# Side-chain edits in a nanobody against a Bacteriovoracaceae CoA-binding protein

The target was a CoA-binding protein from Bacteriovoracaceae, or possibly one domain of it.

Target sequence: MKVVVFGYSENPERYSNMAANLLHDYKHEVVTINPRQEEELKKINTTFHTLTLYVNPQISDKYQDLLLSSKPKRVIFNPGTENPALEKKFEAQGAEVVIGCTLVMLRTQQFD

Starting nanobody, numbered sequentially along the chain: EVQLVESGGGLVQAGGSLRLSCVASGIDISLRYMAWYRQPPGNERDWVATIISDLLMYADSVKGRFTVSRDNAKNTLYLQMNSLEPEDTATYYCWDASRRIWGQGTLVTVSS

Modelled complex:
């Protein structure tokens, strides 16, 4: 499936980098977005299934309108990214909200 | 009824160590998604560390200094904190993701 990794880092020691690589290994199409590079934000203007978040709540609050307007079918809040207000807004749109870990979901075959 | 009770906080000099405990009742913590958060005085609650199954994840600010672990026989989550700095001063909270429950917190004060 097509997956957006929001909060991507090119540093291989960062969890968002590891997640993007593992998603590729499991044959998913991956779109990586580093929101510190504002020009990358437009990459979310694509049809995709899953949004996986690797940003803290202050950053996801800053970009919440962009994230909500992307209309993902599923949103994964990875460790350290939990944002209860945003979680409820995605649920209200009909998205599946997962409080979890993309790496664990992939390794345990719970990602799909 | 599910309860998480933190202990082990206190006053410690910079460079020192503390081990925090979170005793769970009403749930079996084995393999569960559990985390430590901290709230510095006058600031927002920040993520510190997560344990999911056998995966350990840490915030950058504590990586290499803090270790999260659990003892399934005692149904207890631990946070070993080494090389403490004044910036580590906070109330530390244990969190269970699936029940979305918090402990009451334990205060750690690191003096310079």
């Amino acid at each position: 499936m097509k997956v957006v990794v929001f909060g991507y880092s090119e540093n291989p020691e960062r969890y968002s980098n590891m997640a993007a690589n593992l998603l590729h290994d499991y044959k998913h199409e991956v779109v990586t977005i580093n929101p510190r590079q504002e020009e990358e934000l437009k990459k979310i203007n694509t049809t995709f299934h899953t949004l996986t978040l690797y940003v803290n709540p202050q950053i996801s609050d800053k970009y919440q309108d962009l994230l909500l307007s992307s209309k993902p079918k599923r949103v994964i809040f990875n460790p350290g990214t939990e944002n209860p207000a945003l979680e409820k807004k995605f649920e209200a749109q009909g998205a599946e909200v997962v409080i979890g870990c993309t790496l664990v979901m992939l390794r345990t075959q719970q990602f799909d | 009824e599910v309860q998480l009770v933190e202990s082990g906080g206190g006053l410690v000099q910079a460079g020192g160590s503390l081990r925090l405990s979170c005793v769970a009742s009403g749930i079996d913590i084995s393999l569960r998604y559990m985390a430590w958060y901290r709230q510095p005085p006058g600031n927002e609650r920040d993520w510190v560390a997560t344990i999911i199954s056998d995966l350990l994840m840490y915030a950058d600010s504590v990586k290499g200094r803090f270790t999260v672990s659990r003892d399934n026989a005692k149904n207890t989550l631990y946070l070993q904190m080494n090389s403490l700095e004044p910036e580590d001063t906070a109330t530390y909270y244990c969190w269970d993701a699936s029940r979305r429950i918090w402990g009451q917190g334990t205060l750690v004060t690191v003096s310079s």

All structures and statements about binding came from computational prediction, not from measurement.

## CDR1 and CDR2 beside target residues E82 and V104

The first variant carried Y33L in CDR1, and the modelled interface deteriorated. The tyrosine had donated a hydrogen bond to target E82 while resting against target I99 and G100. Leucine, shorter and without a hydroxyl, reached only G100, which suggested that the position needed both length and a polar tip.

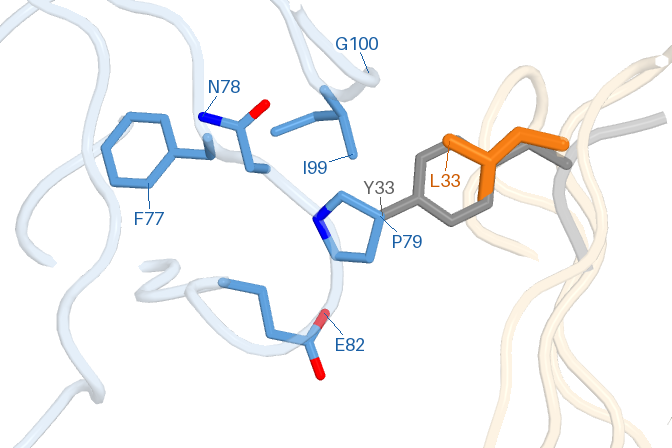
Y33L near target E82, I99 and G100, with the old side chain in gray, the new one in orange and target residues in blue. Dashes in these pictures mark polar contacts in a single prediction; some don't hold up in repeat predictions, and the text doesn't count them.

Y33V/T50W/Y58T brought a large predicted loss, and the nanobody could no longer be placed reliably. Besides removing the Y33 hydroxyl, it altered two CDR2 residues: T50, which had touched target P79, and Y58, which had formed a backbone hydrogen bond with target Y15. Tryptophan may have crowded the proline, but the effects could not be separated.

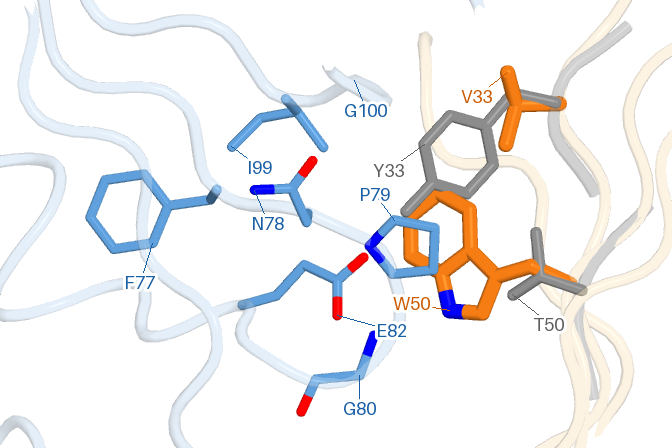
Y33V and T50W, laid onto the earlier design's pose, near target P79, G80 and E82.

L55I/L56Y/R100D underperformed in silico and left the binding mode uncertain. In CDR2, L55 had lain against target V104, and L56 had only grazed target Y15. In CDR3, R100 had formed a salt bridge with target E87, so an aspartate there could have turned attraction into repulsion.

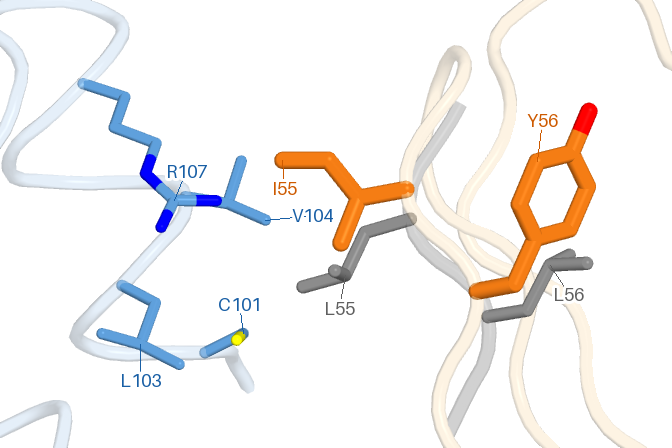
L55I and L56Y near target C101, V104 and R107.

With L55F alone, the modelled interface improved. Phenylalanine kept the contact with target V104 and extended it to R107 on the same helix, probably because a broad ring could cover both the valine and part of the long arginine side chain. Nearby, target C101 exchanged its contact with binder I52 for one with M57. This variant became the parent sequence.

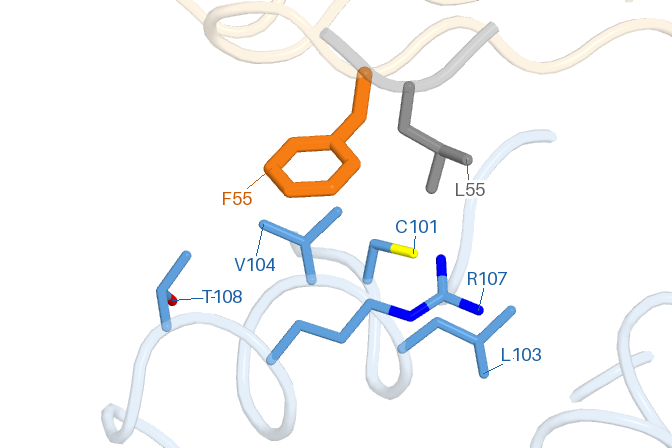
L55F beside target V104, R107 and T108.

Y33K was expected to be a much weaker binder, and no dependable complex emerged. Although lysine could in principle pair with target E82, it lacked the flat ring that had covered target I99 and G100. Complementary charge was apparently no substitute for that shape.

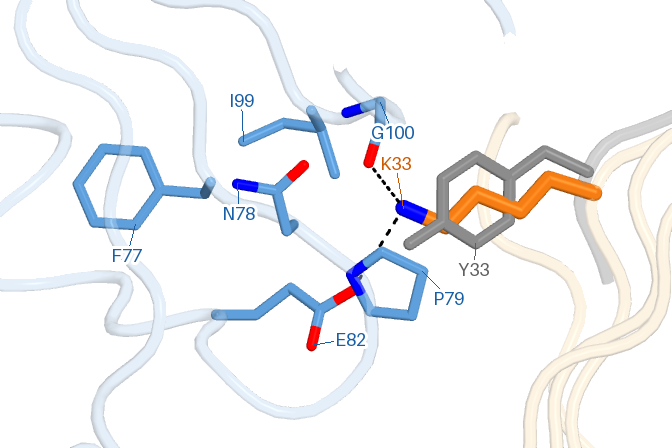
Y33K near target E82, I99 and G100.

For D28I/Y33L/I52Y, the predicted loss was large and the pose unresolved. D28 in CDR1 had made no lasting target contact, whereas I52 in CDR2 had touched target V104. Leucine at 33 had already been unfavorable, and a bulky tyrosine at 52 may have added to the damage.

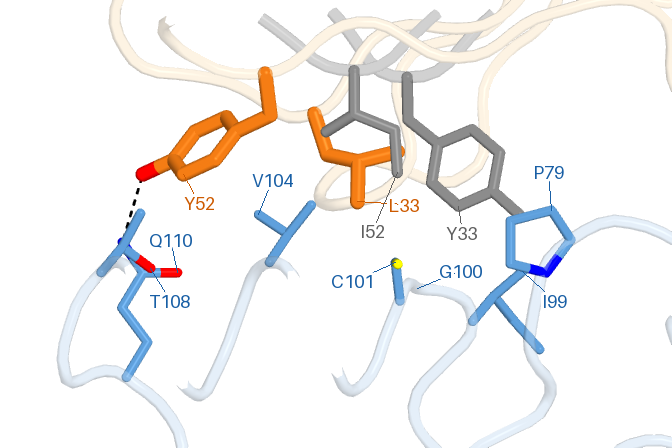
Y33L and I52Y near target I99, G100 and V104.

The modelled interface deteriorated sharply with I52F/F55Y/R100E, which had no well-defined placement. Both residues facing target V104 grew larger, and an acid replaced the arginine paired with target E87. Crowding and repulsion were each plausible, though neither was isolated.

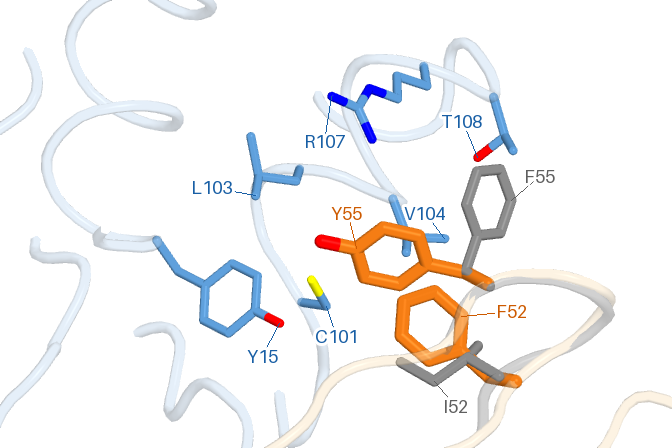
I52F and F55Y, laid onto the earlier design's pose, near target V104, R107 and T108.

## The target's Y15 and E87 sites

Y58K left the modelled interface essentially unchanged. Lysine preserved the backbone hydrogen bond to target Y15, as might be expected of an interaction that did not use the binder's side chain. The edit was not carried forward.

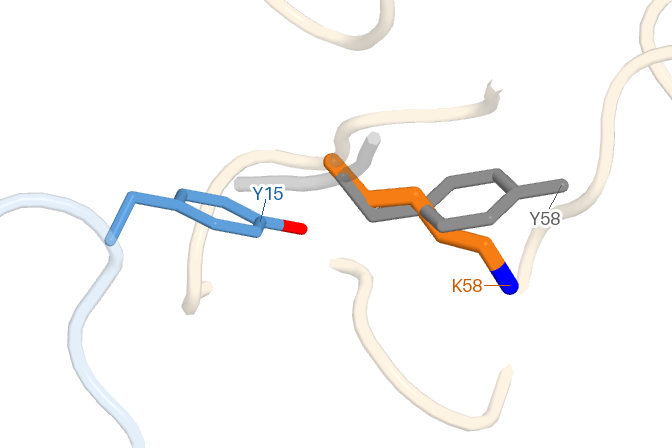
Y58K beside target Y15.

R100S resulted in a predicted loss. Serine, short and uncharged, gave up the salt bridge to target E87 and found no stable partner in its place. As a single edit, it gave direct support for the value of a long, basic side chain at this CDR3 position.

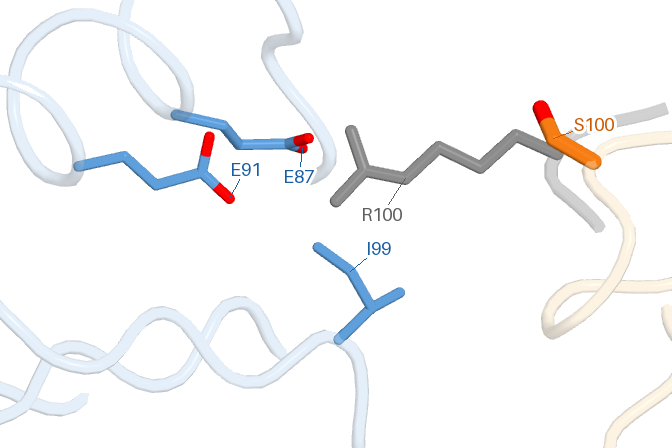
R100S near target E87, E91 and I99.

## The target's V104 helix and neighboring loops

F55W performed about as well in silico as the parent sequence. Tryptophan touched the same target residues, V104 and R107, so the site seemed to have room for a larger ring without rewarding it. Phenylalanine was retained.

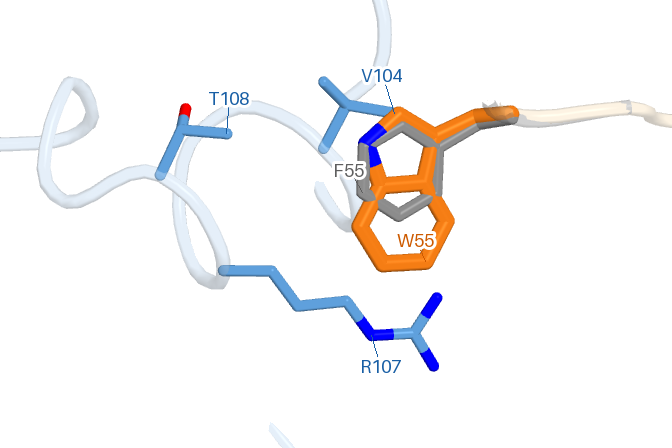
F55W beside target V104, R107 and T108.

A large predicted loss followed I52R, along with an unreliable pose. Isoleucine had offered target V104 a compact hydrocarbon surface. Arginine probably brought too much length, and a charge that was costly to bury, into this nonpolar contact.

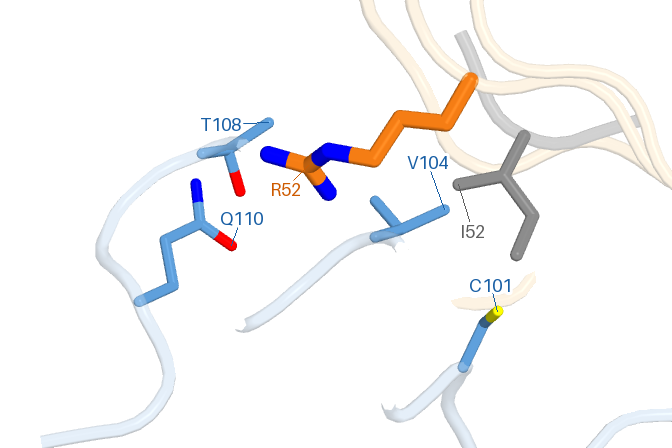
I52R near target C101, V104 and T108.

Y33L/F55L/M57L underperformed by a wide margin in silico, with no trustworthy arrangement of the two chains. It combined the unfavorable leucine at 33 with reversal of the earlier gain at 55. These edits might have sufficed to explain the result, so little could be inferred about replacing M57, which had touched target Y15, P79 and C101.

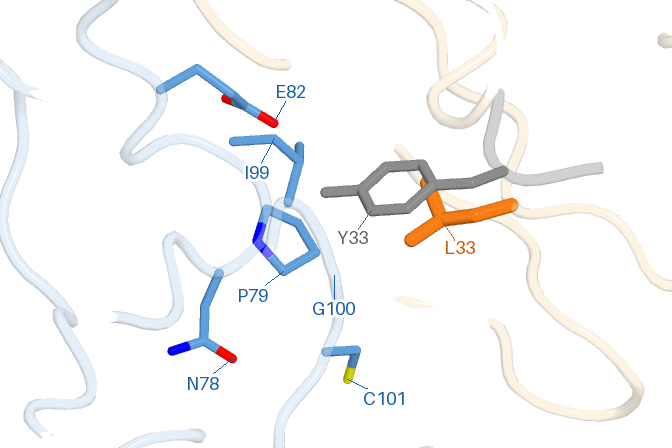
Y33L near target E82, I99 and G100.

T50I/I52Q/R100V was likewise expected to bind far more weakly, and its orientation remained in doubt. It enlarged the residue beside target P79, put a polar amide where isoleucine had met target V104, and removed the charge facing target E87. The share owed to each edit was unknown.

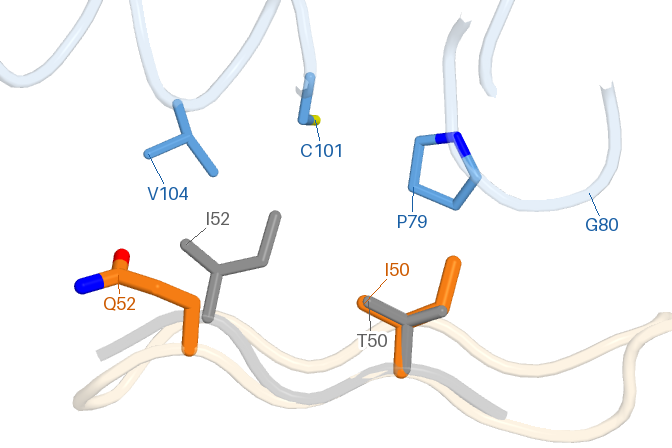
I52Q and T50I, laid onto the earlier design's pose, near target P79, C101 and V104.

With Y33R/F55Y/Y58D, the modelled interface deteriorated severely and no convincing pose was found. Arginine at 33, like lysine, may have been a poor replacement for the tyrosine at target E82, I99 and G100. However, the hydroxyl added near target V104 and R107 and the acid introduced near target Y15 could also have contributed.

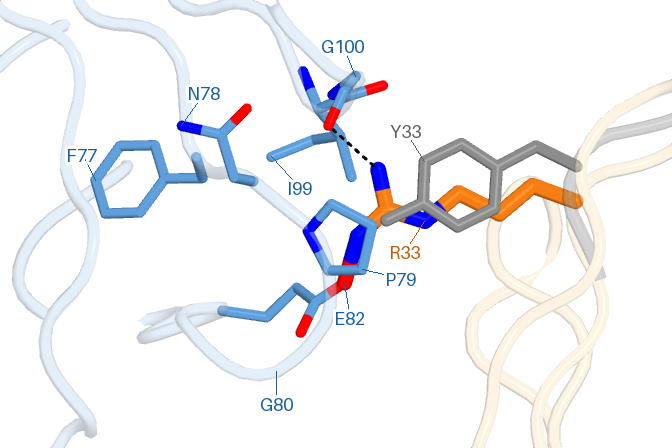
Y33R near target E82, I99 and G100.

The conservative edit I52L was expected to give a weaker binder. Leucine still touched target V104, so the contacts did not explain the decline. The two side chains differ in where they branch, and the site may have suited the particular shape of isoleucine.

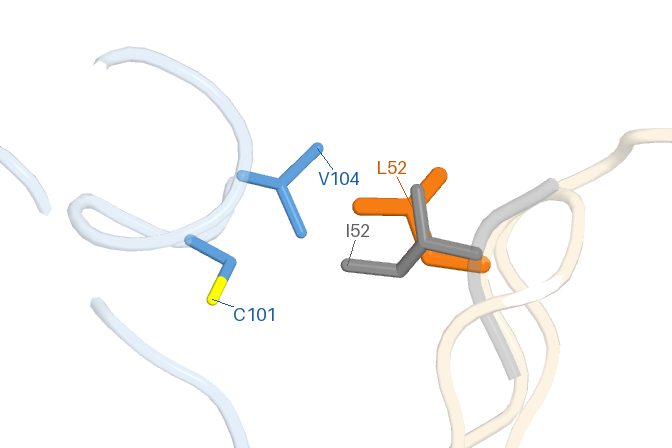
I52L beside target C101 and V104.

## CDR2 along target residues Y15, C101 and T108

Y58H produced neither a clear predicted gain nor a loss, and the parent sequence was kept. The backbone hydrogen bond to target Y15 persisted, as it had with lysine. Together, these single edits suggested that side-chain identity mattered relatively little at binder position 58.

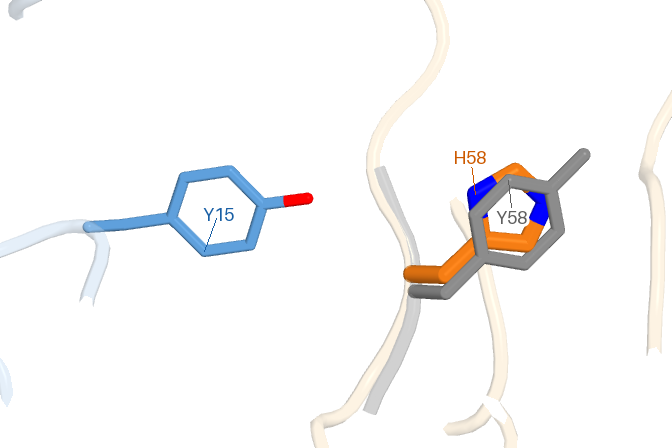
Y58H beside target Y15.

M57V underperformed in silico. Valine still met target Y15 and P79 but no longer reached C101, and the adjacent binder residue, Y58, lost its backbone hydrogen bond to Y15. A short side chain branching close to the backbone may have both underfilled the site and shifted the local main chain.

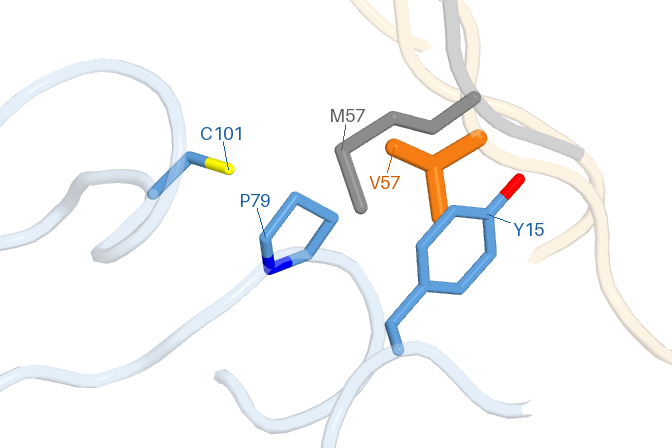
M57V among target Y15, P79 and C101.

M57L yielded a predicted gain and became the parent sequence. Leucine gave up target P79 but held Y15 and C101, and the neighboring backbone hydrogen bond survived. Comparison with valine suggested that reaching C101 mattered more than touching P79. The advantage over methionine was not evident from the contacts, although leucine's lower flexibility may have helped.

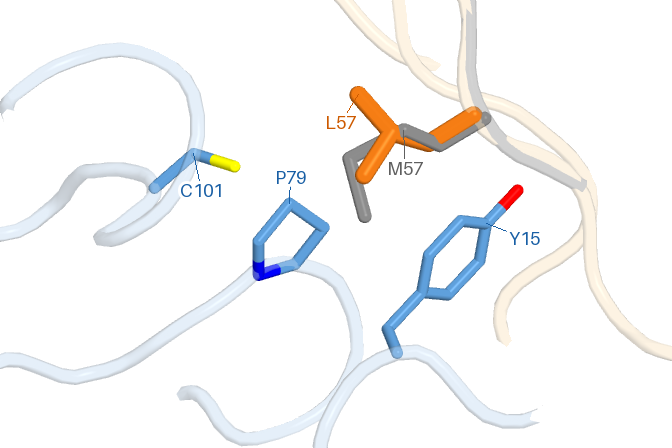
M57L among target Y15, P79 and C101.

The modelled interface improved with S53M/S98T/R99K, and these edits were carried forward. None of the original residues had engaged the target consistently. Methionine at 53 in CDR2 now reached target T108, whereas binder T98 and K99 in CDR3 still had no steady partner. Extended nonpolar coverage of the helix was the likeliest explanation, but S53M was never tested alone.

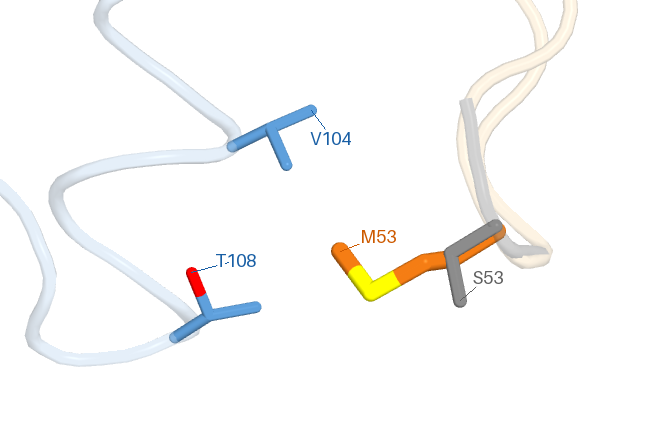
S53M near target V104 and T108.

## The interface as a whole

The best design overall carried S53M/L55F/M57L/S98T/R99K. It was expected to be a much stronger binder than the starting nanobody, and its interface was predicted with confidence.

Final sequence: EVQLVESGGGLVQAGGSLRLSCVASGIDISLRYMAWYRQPPGNERDWVATIIMDFLLYADSVKGRFTVSRDNAKNTLYLQMNSLEPEDTATYYCWDATKRIWGQGTLVTVSS

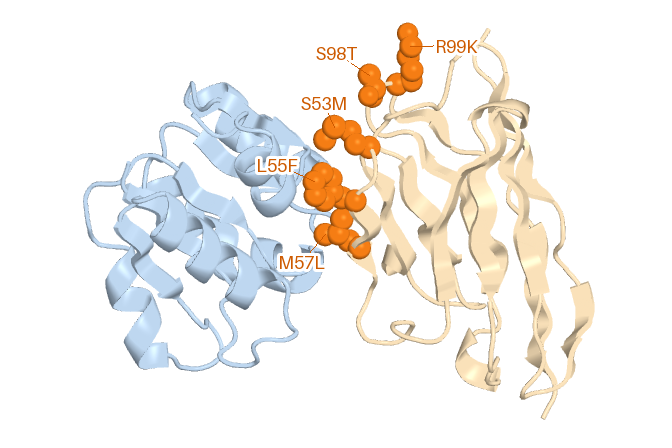
The whole final complex, with the target in pale blue, the binder in pale orange and side chains that differ from the start as orange spheres.

Several framework contacts were present in both the starting and final models. Binder Y37 formed a hydrogen bond with target E82, E44 formed one with target Q58, W47 lay against target P79 and G80, and D60 paired with target R14. In CDR3, W95 also rested against target E82. The final model further showed binder F55 reaching target T108, and binder K63 touching target Y15 while hydrogen-bonding to the backbone of target E13. The framework positions and W95 were never edited, so their preferences remained untested.

Overall, the predictions favored a nonpolar CDR2 surface fitted to the target's V104 helix and adjoining loops. This meant isoleucine at binder position 52, phenylalanine or tryptophan at 55 against target V104 and R107, leucine at 57 between target Y15 and C101, and probably methionine at 53 against target T108. They also favored tyrosine at 33, supplying a hydroxyl for target E82 and a ring for target I99 and G100, and arginine at 100 opposite target E87. Position 58 acted through its backbone and tolerated lysine or histidine.

The predictions argued against leucine or lysine at 33, arginine or even leucine at 52, valine at 57, and removal of the positive charge at 100. Replacements for T50, beside target P79, appeared only in unfavorable combinations, leaving threonine the cautious choice.